# Side-chain replacements in a minibinder for a Pseudomonas LysR regulator

The target is a LysR family transcriptional regulator from Pseudomonas.

Target sequence: MKDLDDLAAFAVLHDLGSFTRAAERLGCSKGQLSKRIGVLEQKLGVTLLHRTTRRLSLTAAGAALLPEAQALLVQAERARQAVARLQERAEGRVRVTLPVSLGG

Starting binder: SNMLSIVISKSKDGKHAVIRLQLYVDGELVRQFRSDIPLSKKGEVTEETIRRHVLEAARKIRVPITERNLRIFVAAVADYVRNN

This is the structural model for those sequences.
Amino acid sequence: MKDLDDLAAFAVLHDLGSFTRAAERLGCSKGQLSKRIGVLEQKLGVTLLHRTTRRLSLTAAGAALLPEAQALLVQAERARQAVARLQERAEGRVRVTLPVSLGG
Amino acid sequence: SNMLSIVISKSKDGKHAVIRLQLYVDGELVRQFRSDIPLSKKGEVTEETIRRHVLEAARKIRVPITERNLRIFVAAVADYVRNN
Repeated sequence: MKDLDDLAAFAVLHDLGSFTRAAERLGCSKGQLSKRIGVLEQKLGVTLLHRTTRRLSLTAAGAALLPEAQALLVQAERARQAVARLQERAEGRVRVTLPVSLGG
Repeated sequence: SNMLSIVISKSKDGKHAVIRLQLYVDGELVRQFRSDIPLSKKGEVTEETIRRHVLEAARKIRVPITERNLRIFVAAVADYVRNN
């Protein structure tokens, strides 16, 4: 399932806008993250990112892939939460979670 | 991201609905408060009593709670009590 990990890394990189921050989140070096994206690009046969000195930008292929990679992250988080909720239910607990604003 | 969770259970003696209001900031639990909501001899509780306990818990963890979120949490506690 290396392709799933690399798709997740692509989405994380885009969400954070920074190889440094994404590498920290993913627990790897910038060089390792860059290589993982390159491997994904090679497997798909397309370039996903234009790497400039100022910012990352998506190619057309990257823009097409991004919503699919984001959906995979959402679904993986849902799967983890479903298991956590089953364990809580077996222990006789119910959890409800809502977003909140703490104000600025 | 800021997330507010309520965890609902029943006390061992069955006399209280136990709520735990938890504030998460960027996925980490930063504040929480436990409130034990007394149940009647028939195992019942009013929505007003639930509401009072949820508001107190929100105050204790210093989280403003919207009327919409309050109604959702109160309904969840009421549902829990009816079904358990």

Every structure and every effect on binding described here is a computer prediction, and none has been measured.

Step 1. What does L29M do in the binder's third strand? Prediction: it is neutral. Neither leucine nor methionine holds a steady contact with the target in this pose, so exchanging one greasy side chain for another probably has little to act on. The starting binder remains the parent sequence.

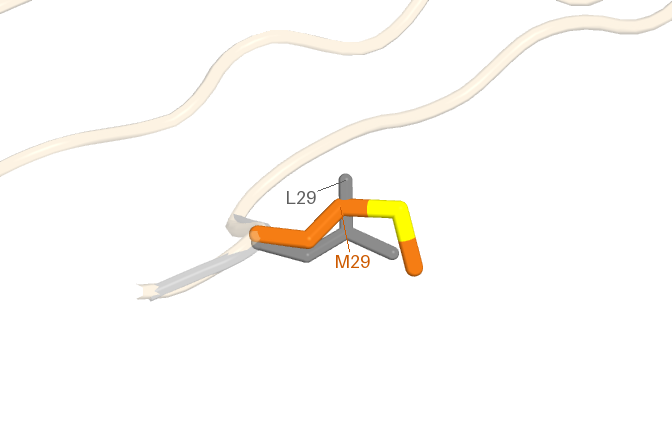
L29M, with the old binder laid onto the new pose and no target residue near enough to draw; close-ups show the old side chain in gray, the new one in orange and target residues in blue. The close-ups each come from a single predicted structure, whose polar contacts are dashed; the text goes by what most predictions agree on, which may be fewer bonds.

Step 2. How does L4Q, in the first strand, fare? Prediction: it ranks about level with the parent sequence and is not kept. Like leucine, glutamine makes a backbone hydrogen bond with target L98 and rests against target V100. Strand pairing uses main-chain atoms, which may be why a polar side chain is tolerated.

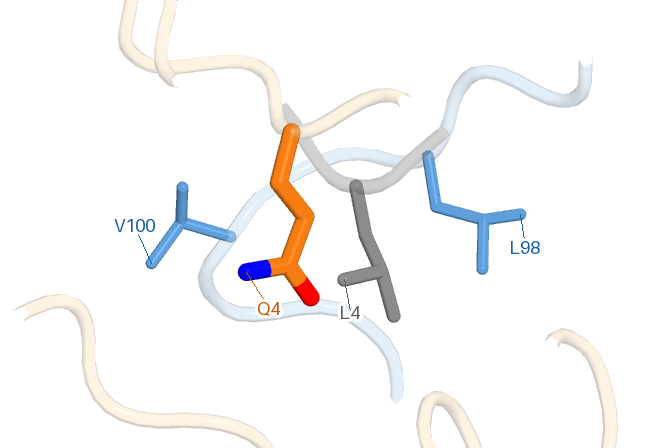
L4Q beside target L98 and V100.

Step 3. What happens with Q32F, in the third strand? Prediction: it is beneficial, and this becomes the parent sequence. Glutamine had no lasting contact, whereas phenylalanine lies against L73, V74 and E77 on a target helix. The ring probably supplies a nonpolar surface that suits the leucine and valine there. Elsewhere, binder R20 gains a salt bridge to target E77, though it also comes near the like charge of target R80, and binder Y80 loses its hydrogen bond to the backbone of target G92.

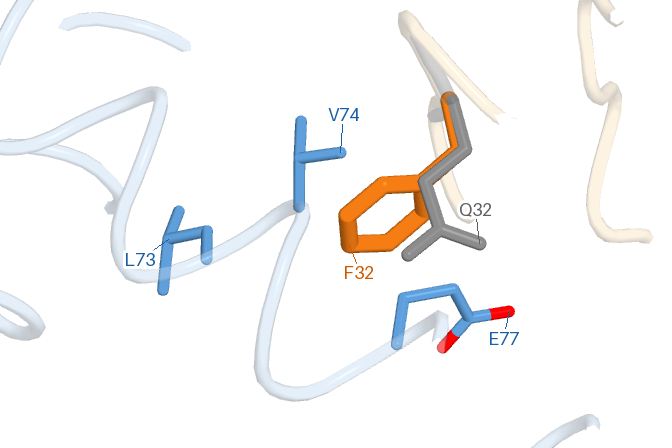
Q32F with target L73, V74 and E77, the old binder laid onto the new pose.

Step 4. What about R20E+V25L, both in the second strand? Prediction: the pair is expected to hurt, and is dropped. Binder R20 touched target E77 and R80 and formed a salt bridge with E77; glutamate replaces that attraction with two neighboring negative charges. Binder position 25 only grazes target L102 as either valine or leucine. The charge reversal is the likelier cause, although neither replacement is tried alone.

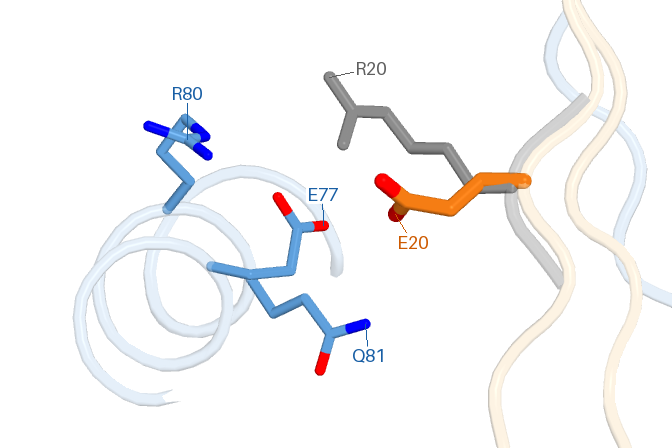
R20E with target E77, R80 and Q81.

Step 5. How does L29W compare with the parent sequence? Prediction: it ranks far worse and is discarded. In the current parent, binder L29 sits against target E77 and R78, with a backbone hydrogen bond to R78. With tryptophan, no reliable bound arrangement emerges, so there are no new contacts to interpret. The double ring may be too bulky for this spot.

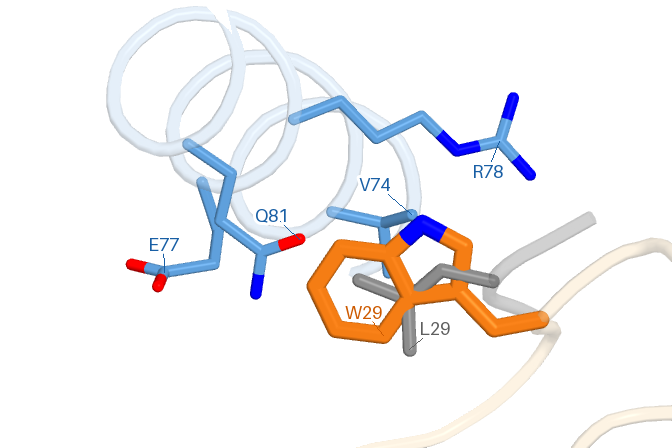
L29W with target V74, E77, R78 and Q81.

Step 6. And L29V, at the same position? Prediction: it is strongly deleterious, so leucine stays. Valine retains the backbone hydrogen bond to target R78 but no longer nestles against E77 or R78, and binder R20 also loses its packing on target E77. Valine seems too short to reach the helix. New hydrogen bonds from binder S5 and Y24 to target R95 apparently do not compensate.

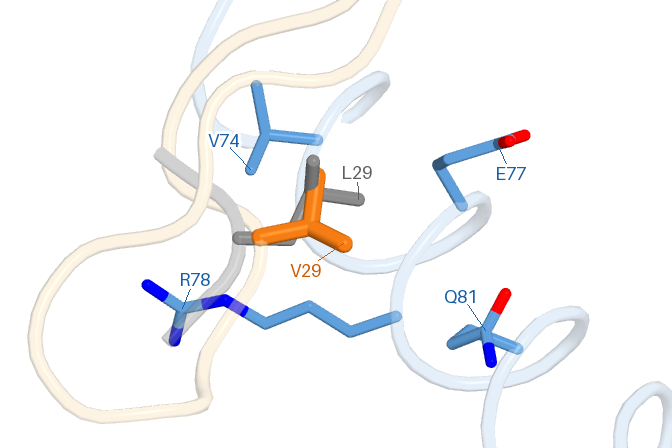
L29V with target V74, E77, R78 and Q81.

Step 7. What comes of L29V+K60R, which also alters the binder's first helix? Prediction: the combination ranks far worse, and neither replacement is kept. Arginine preserves the lysine's hydrogen bond to the backbone of target D15 and adds packing and a salt bridge with that residue. Valine again loses leucine's side-chain contacts, and binder F33 slips away from target L16. Since L29V alone is enough for a large predicted loss, this says little about K60R by itself.

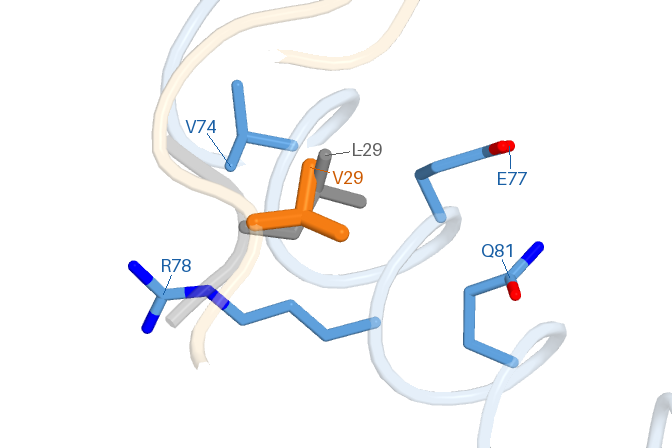
L29V, from the L29V+K60R variant, with target V74, E77, R78 and Q81.

Step 8. What does I6L change in the first strand? Prediction: affinity is expected to stay about the same, and the parent sequence stands. Both isomers form the backbone hydrogen bond with target V96. Binder N2, L23 and V63 lose touch with target L102, while binder V63 picks up target V100 and binder N69 bonds to the backbone of target P99. These shifts may roughly cancel.

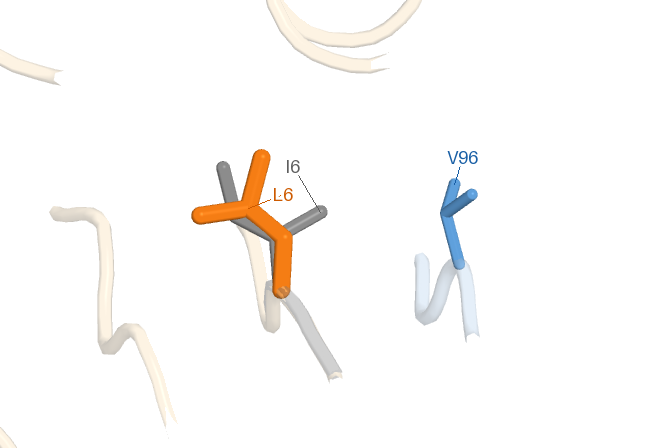
I6L next to target V96.

Step 9. What is the effect of Q22H, in the second strand? Prediction: computed affinity rises, and the replacement is carried forward. Glutamine hydrogen-bonded to target E77 and R95 and leaned on target Q81. Histidine gives up the R95 bond, keeps the one to E77, and lies against both E77 and Q81. A flat ring that can hydrogen-bond while covering more of the helix plausibly outweighs the lost link.

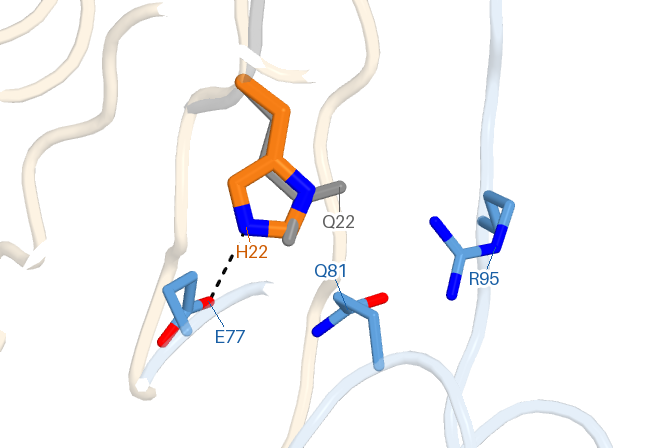
Q22H with target E77, Q81 and R95.

Step 10. How does Y80F, in the binder's second helix, turn out? Prediction: it is neutral and is not adopted. Both rings contact target V94, and phenylalanine also touches target G92. The tyrosine makes no hydrogen bond to the target in this parent, so removing its hydroxyl probably costs little.

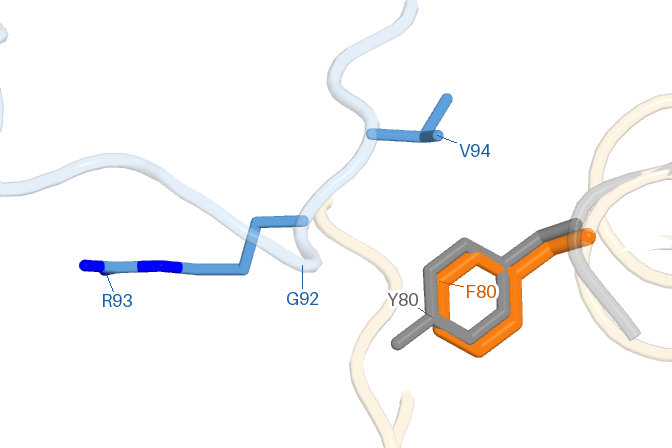
Y80F with target G92, R93 and V94.

Step 11. Where does R20Y+L29M rank? Prediction: it ranks better and becomes the parent sequence. Tyrosine gives up arginine's salt bridge with target E77, but it removes the like-charge pairing with target R80 and lies against both residues. Methionine loses the backbone hydrogen bond to target R78, keeps the packing on E77 and R78, and extends to V74. Binder N69 also gains a bond to the backbone of target P99. Either replacement, or both, could be responsible: L29M was neutral in step 1, but position 29 had no steady target contact then.

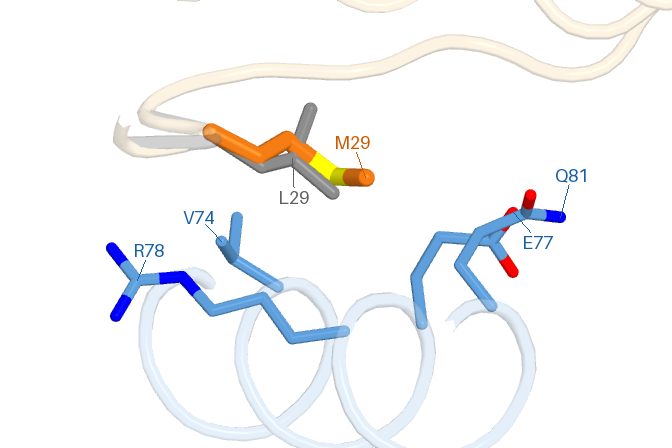
L29M, from the R20Y+L29M variant, with target V74, E77, R78 and Q81.

Step 12. What does I6L do in this parent sequence? Prediction: it again makes no clear difference, and isoleucine stays. Leucine maintains the backbone bond to target V96 but lacks the packing that isoleucine now has there. As before, binder N2, L23 and V63 part from target L102, and binder V63 meets target V100. That side-chain contact with V96 appears dispensable.

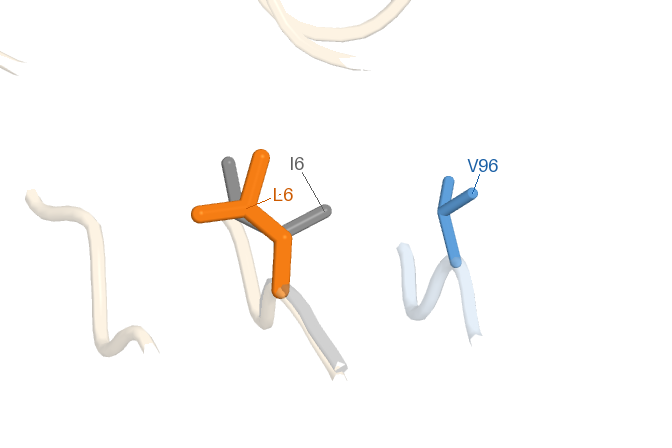
I6L alongside target V96.

Step 13. How does R34H, in the third strand, fare? Prediction: computed affinity falls, and arginine is retained. Binder R34 lies along target R25 and hydrogen-bonds to it through the backbone, despite their shared positive charge. Histidine keeps both contacts, removes the like-charge pairing and adds a hydrogen bond. These local changes do not explain the decline, though binder E28 does lose its packing on target R78.

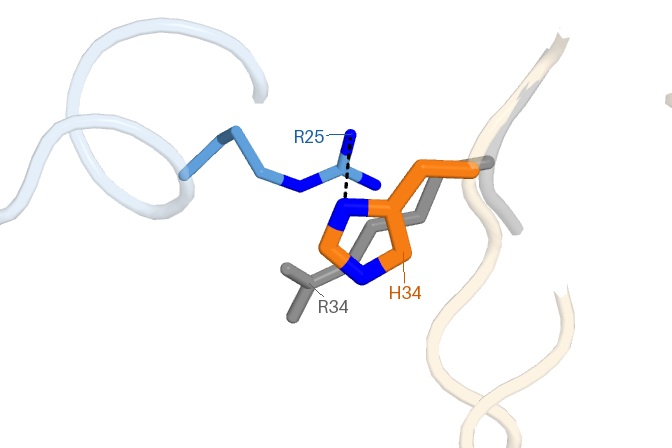
R34H beside target R25.

Step 14. What about R34L at that position? Prediction: it is strongly deleterious and is set aside. The parent's arginine has its backbone bond and packing with target R25, whereas the leucine variant gives no dependable complex to inspect. Together with histidine, this suggests that arginine's length or polar tip matters more than the nearby positive charge, but the mechanism is unresolved.

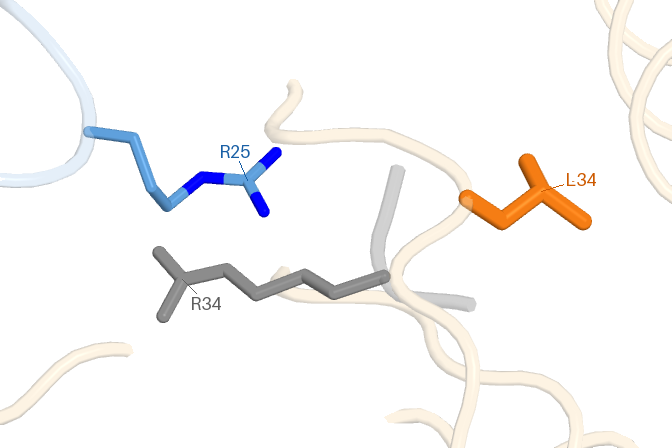
R34L beside target R25, with the variant laid onto the earlier design's pose.

Step 15. What follows from M29Y, in the third strand? Prediction: modelled affinity drops sharply, so methionine stays. Tyrosine touches the same target residues, V74, E77 and R78, but other contacts disappear: binder Y20 with target R80, the hydrogen bond from binder H22 to target E77, and binder L23 with target L102. A rigid ring may displace its neighbors where a flexible chain fits, consistent with the tryptophan result.

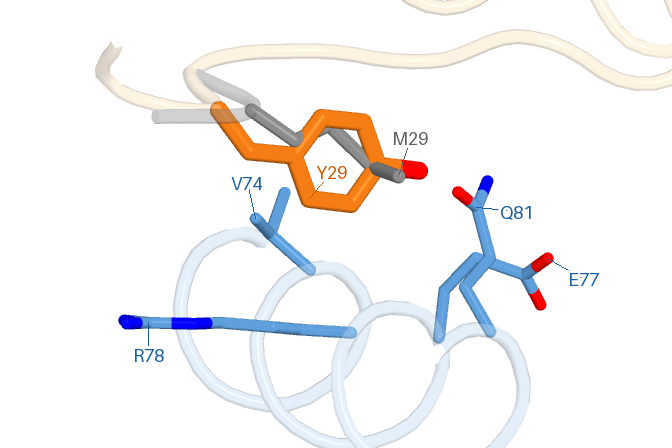
M29Y with target V74, E77, R78 and Q81.

Step 16. How does K60M, in the first helix, compare? Prediction: it is expected to hurt and is not carried forward. Lysine hydrogen-bonds to the backbone of target D15, while methionine merely rests against that residue. Losing a positively charged donor beside an aspartate is a plausible cause. Elsewhere, binder M29 gains contact with target Q81, and binder E28 loses its packing on target R78.

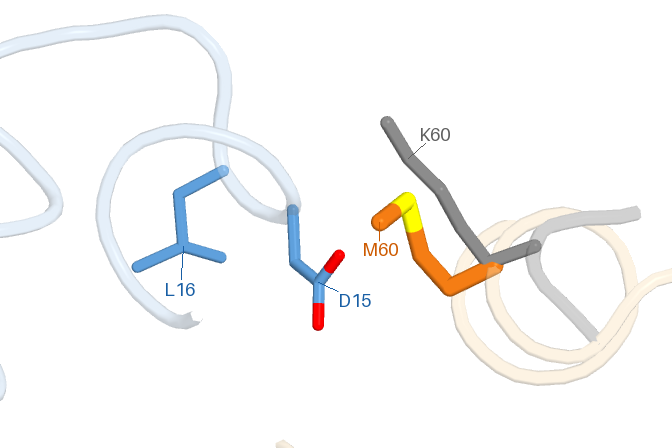
K60M with target D15 and L16.

Step 17. What does I6P do to the first strand? Prediction: it ranks far worse, and the parent sequence is unchanged. The modelled proline still touches target V96 and makes a backbone hydrogen bond with it, so the contacts alone do not account for the loss. Proline has no amide hydrogen to donate and restricts the backbone, so it may weaken a strand that accepts either isoleucine or leucine.

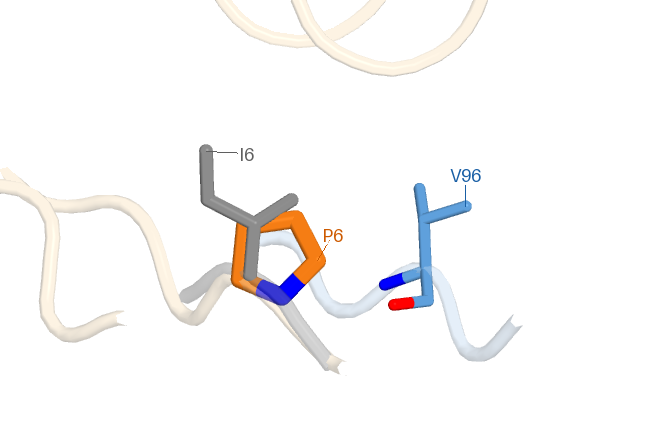
I6P next to target V96.

Step 18. What is the outcome of F33H+P64Y, in the third strand and a loop? Prediction: the pair is deleterious and is not kept. Binder F33 sits against target D15 and L16, which the more polar histidine only brushes. Binder P64 had marginal contact with target S101 and L102, and tyrosine has no stable contact at all. Binder E28 and V63 also lose packing on target R78 and L102, respectively. Weaker coverage of target L16 could explain the result, but the two replacements are not separated.

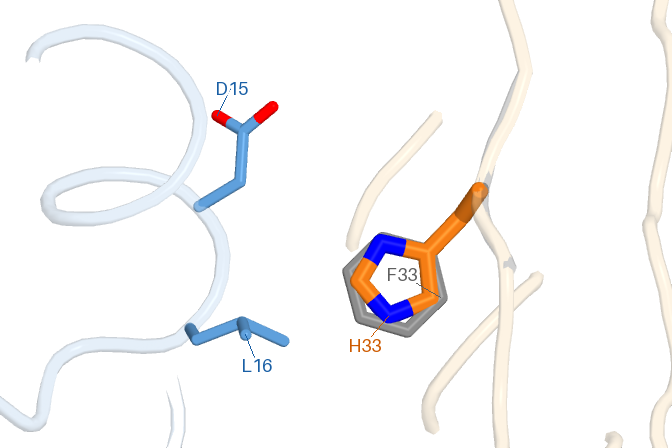
F33H, from the F33H+P64Y variant, with target D15 and L16.

The best design overall is the one from step 11. It carries R20Y+Q22H+L29M+Q32F and is predicted to bind far better than the starting binder, with a confidently modelled interface.

Final binder: SNMLSIVISKSKDGKHAVIYLHLYVDGEMVRFFRSDIPLSKKGEVTEETIRRHVLEAARKIRVPITERNLRIFVAAVADYVRNN

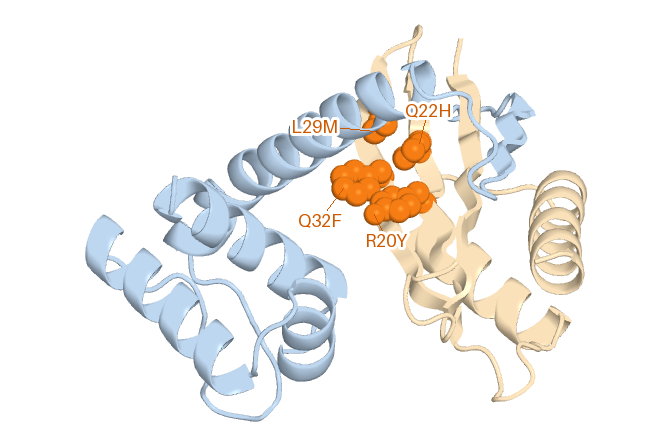
The whole final complex, with the target in pale blue, the binder in pale orange and the side chains that differ from the start as orange spheres.

The predictions favor a binder that pairs a strand with the target's backbone. Binder N2, L4, I6 and I8 bond to target V100, L98, V96 and V94, while binder I72, F73 and Y80 cover the nonpolar side chains of that target strand. There is some latitude here, with glutamine tolerated at binder position 4, leucine at 6 and phenylalanine at 80, but proline at 6 is best avoided.

All the retained replacements face the target helix running through L73 to Q81. The favored binder has a nonpolar ring at position 32 against target L73 and V74, and a hydrogen-bonding histidine at 22 against target E77. Binder position 29 appears to need a medium-length, flexible, nonpolar chain such as leucine or methionine; valine, tyrosine and tryptophan are all strongly disfavored. At binder position 20, the uncharged tyrosine belongs to a favored pair and glutamate to a disfavored one, so the evidence there is less direct.

Near target D15, L16 and R25, the predictions favor keeping the binder's arginine at 34, a hydrogen-bond donor such as lysine at 60 and, more tentatively, phenylalanine at 33. They argue against methionine at 60, and against histidine or leucine at 34, even though those two remove an apparent charge repulsion.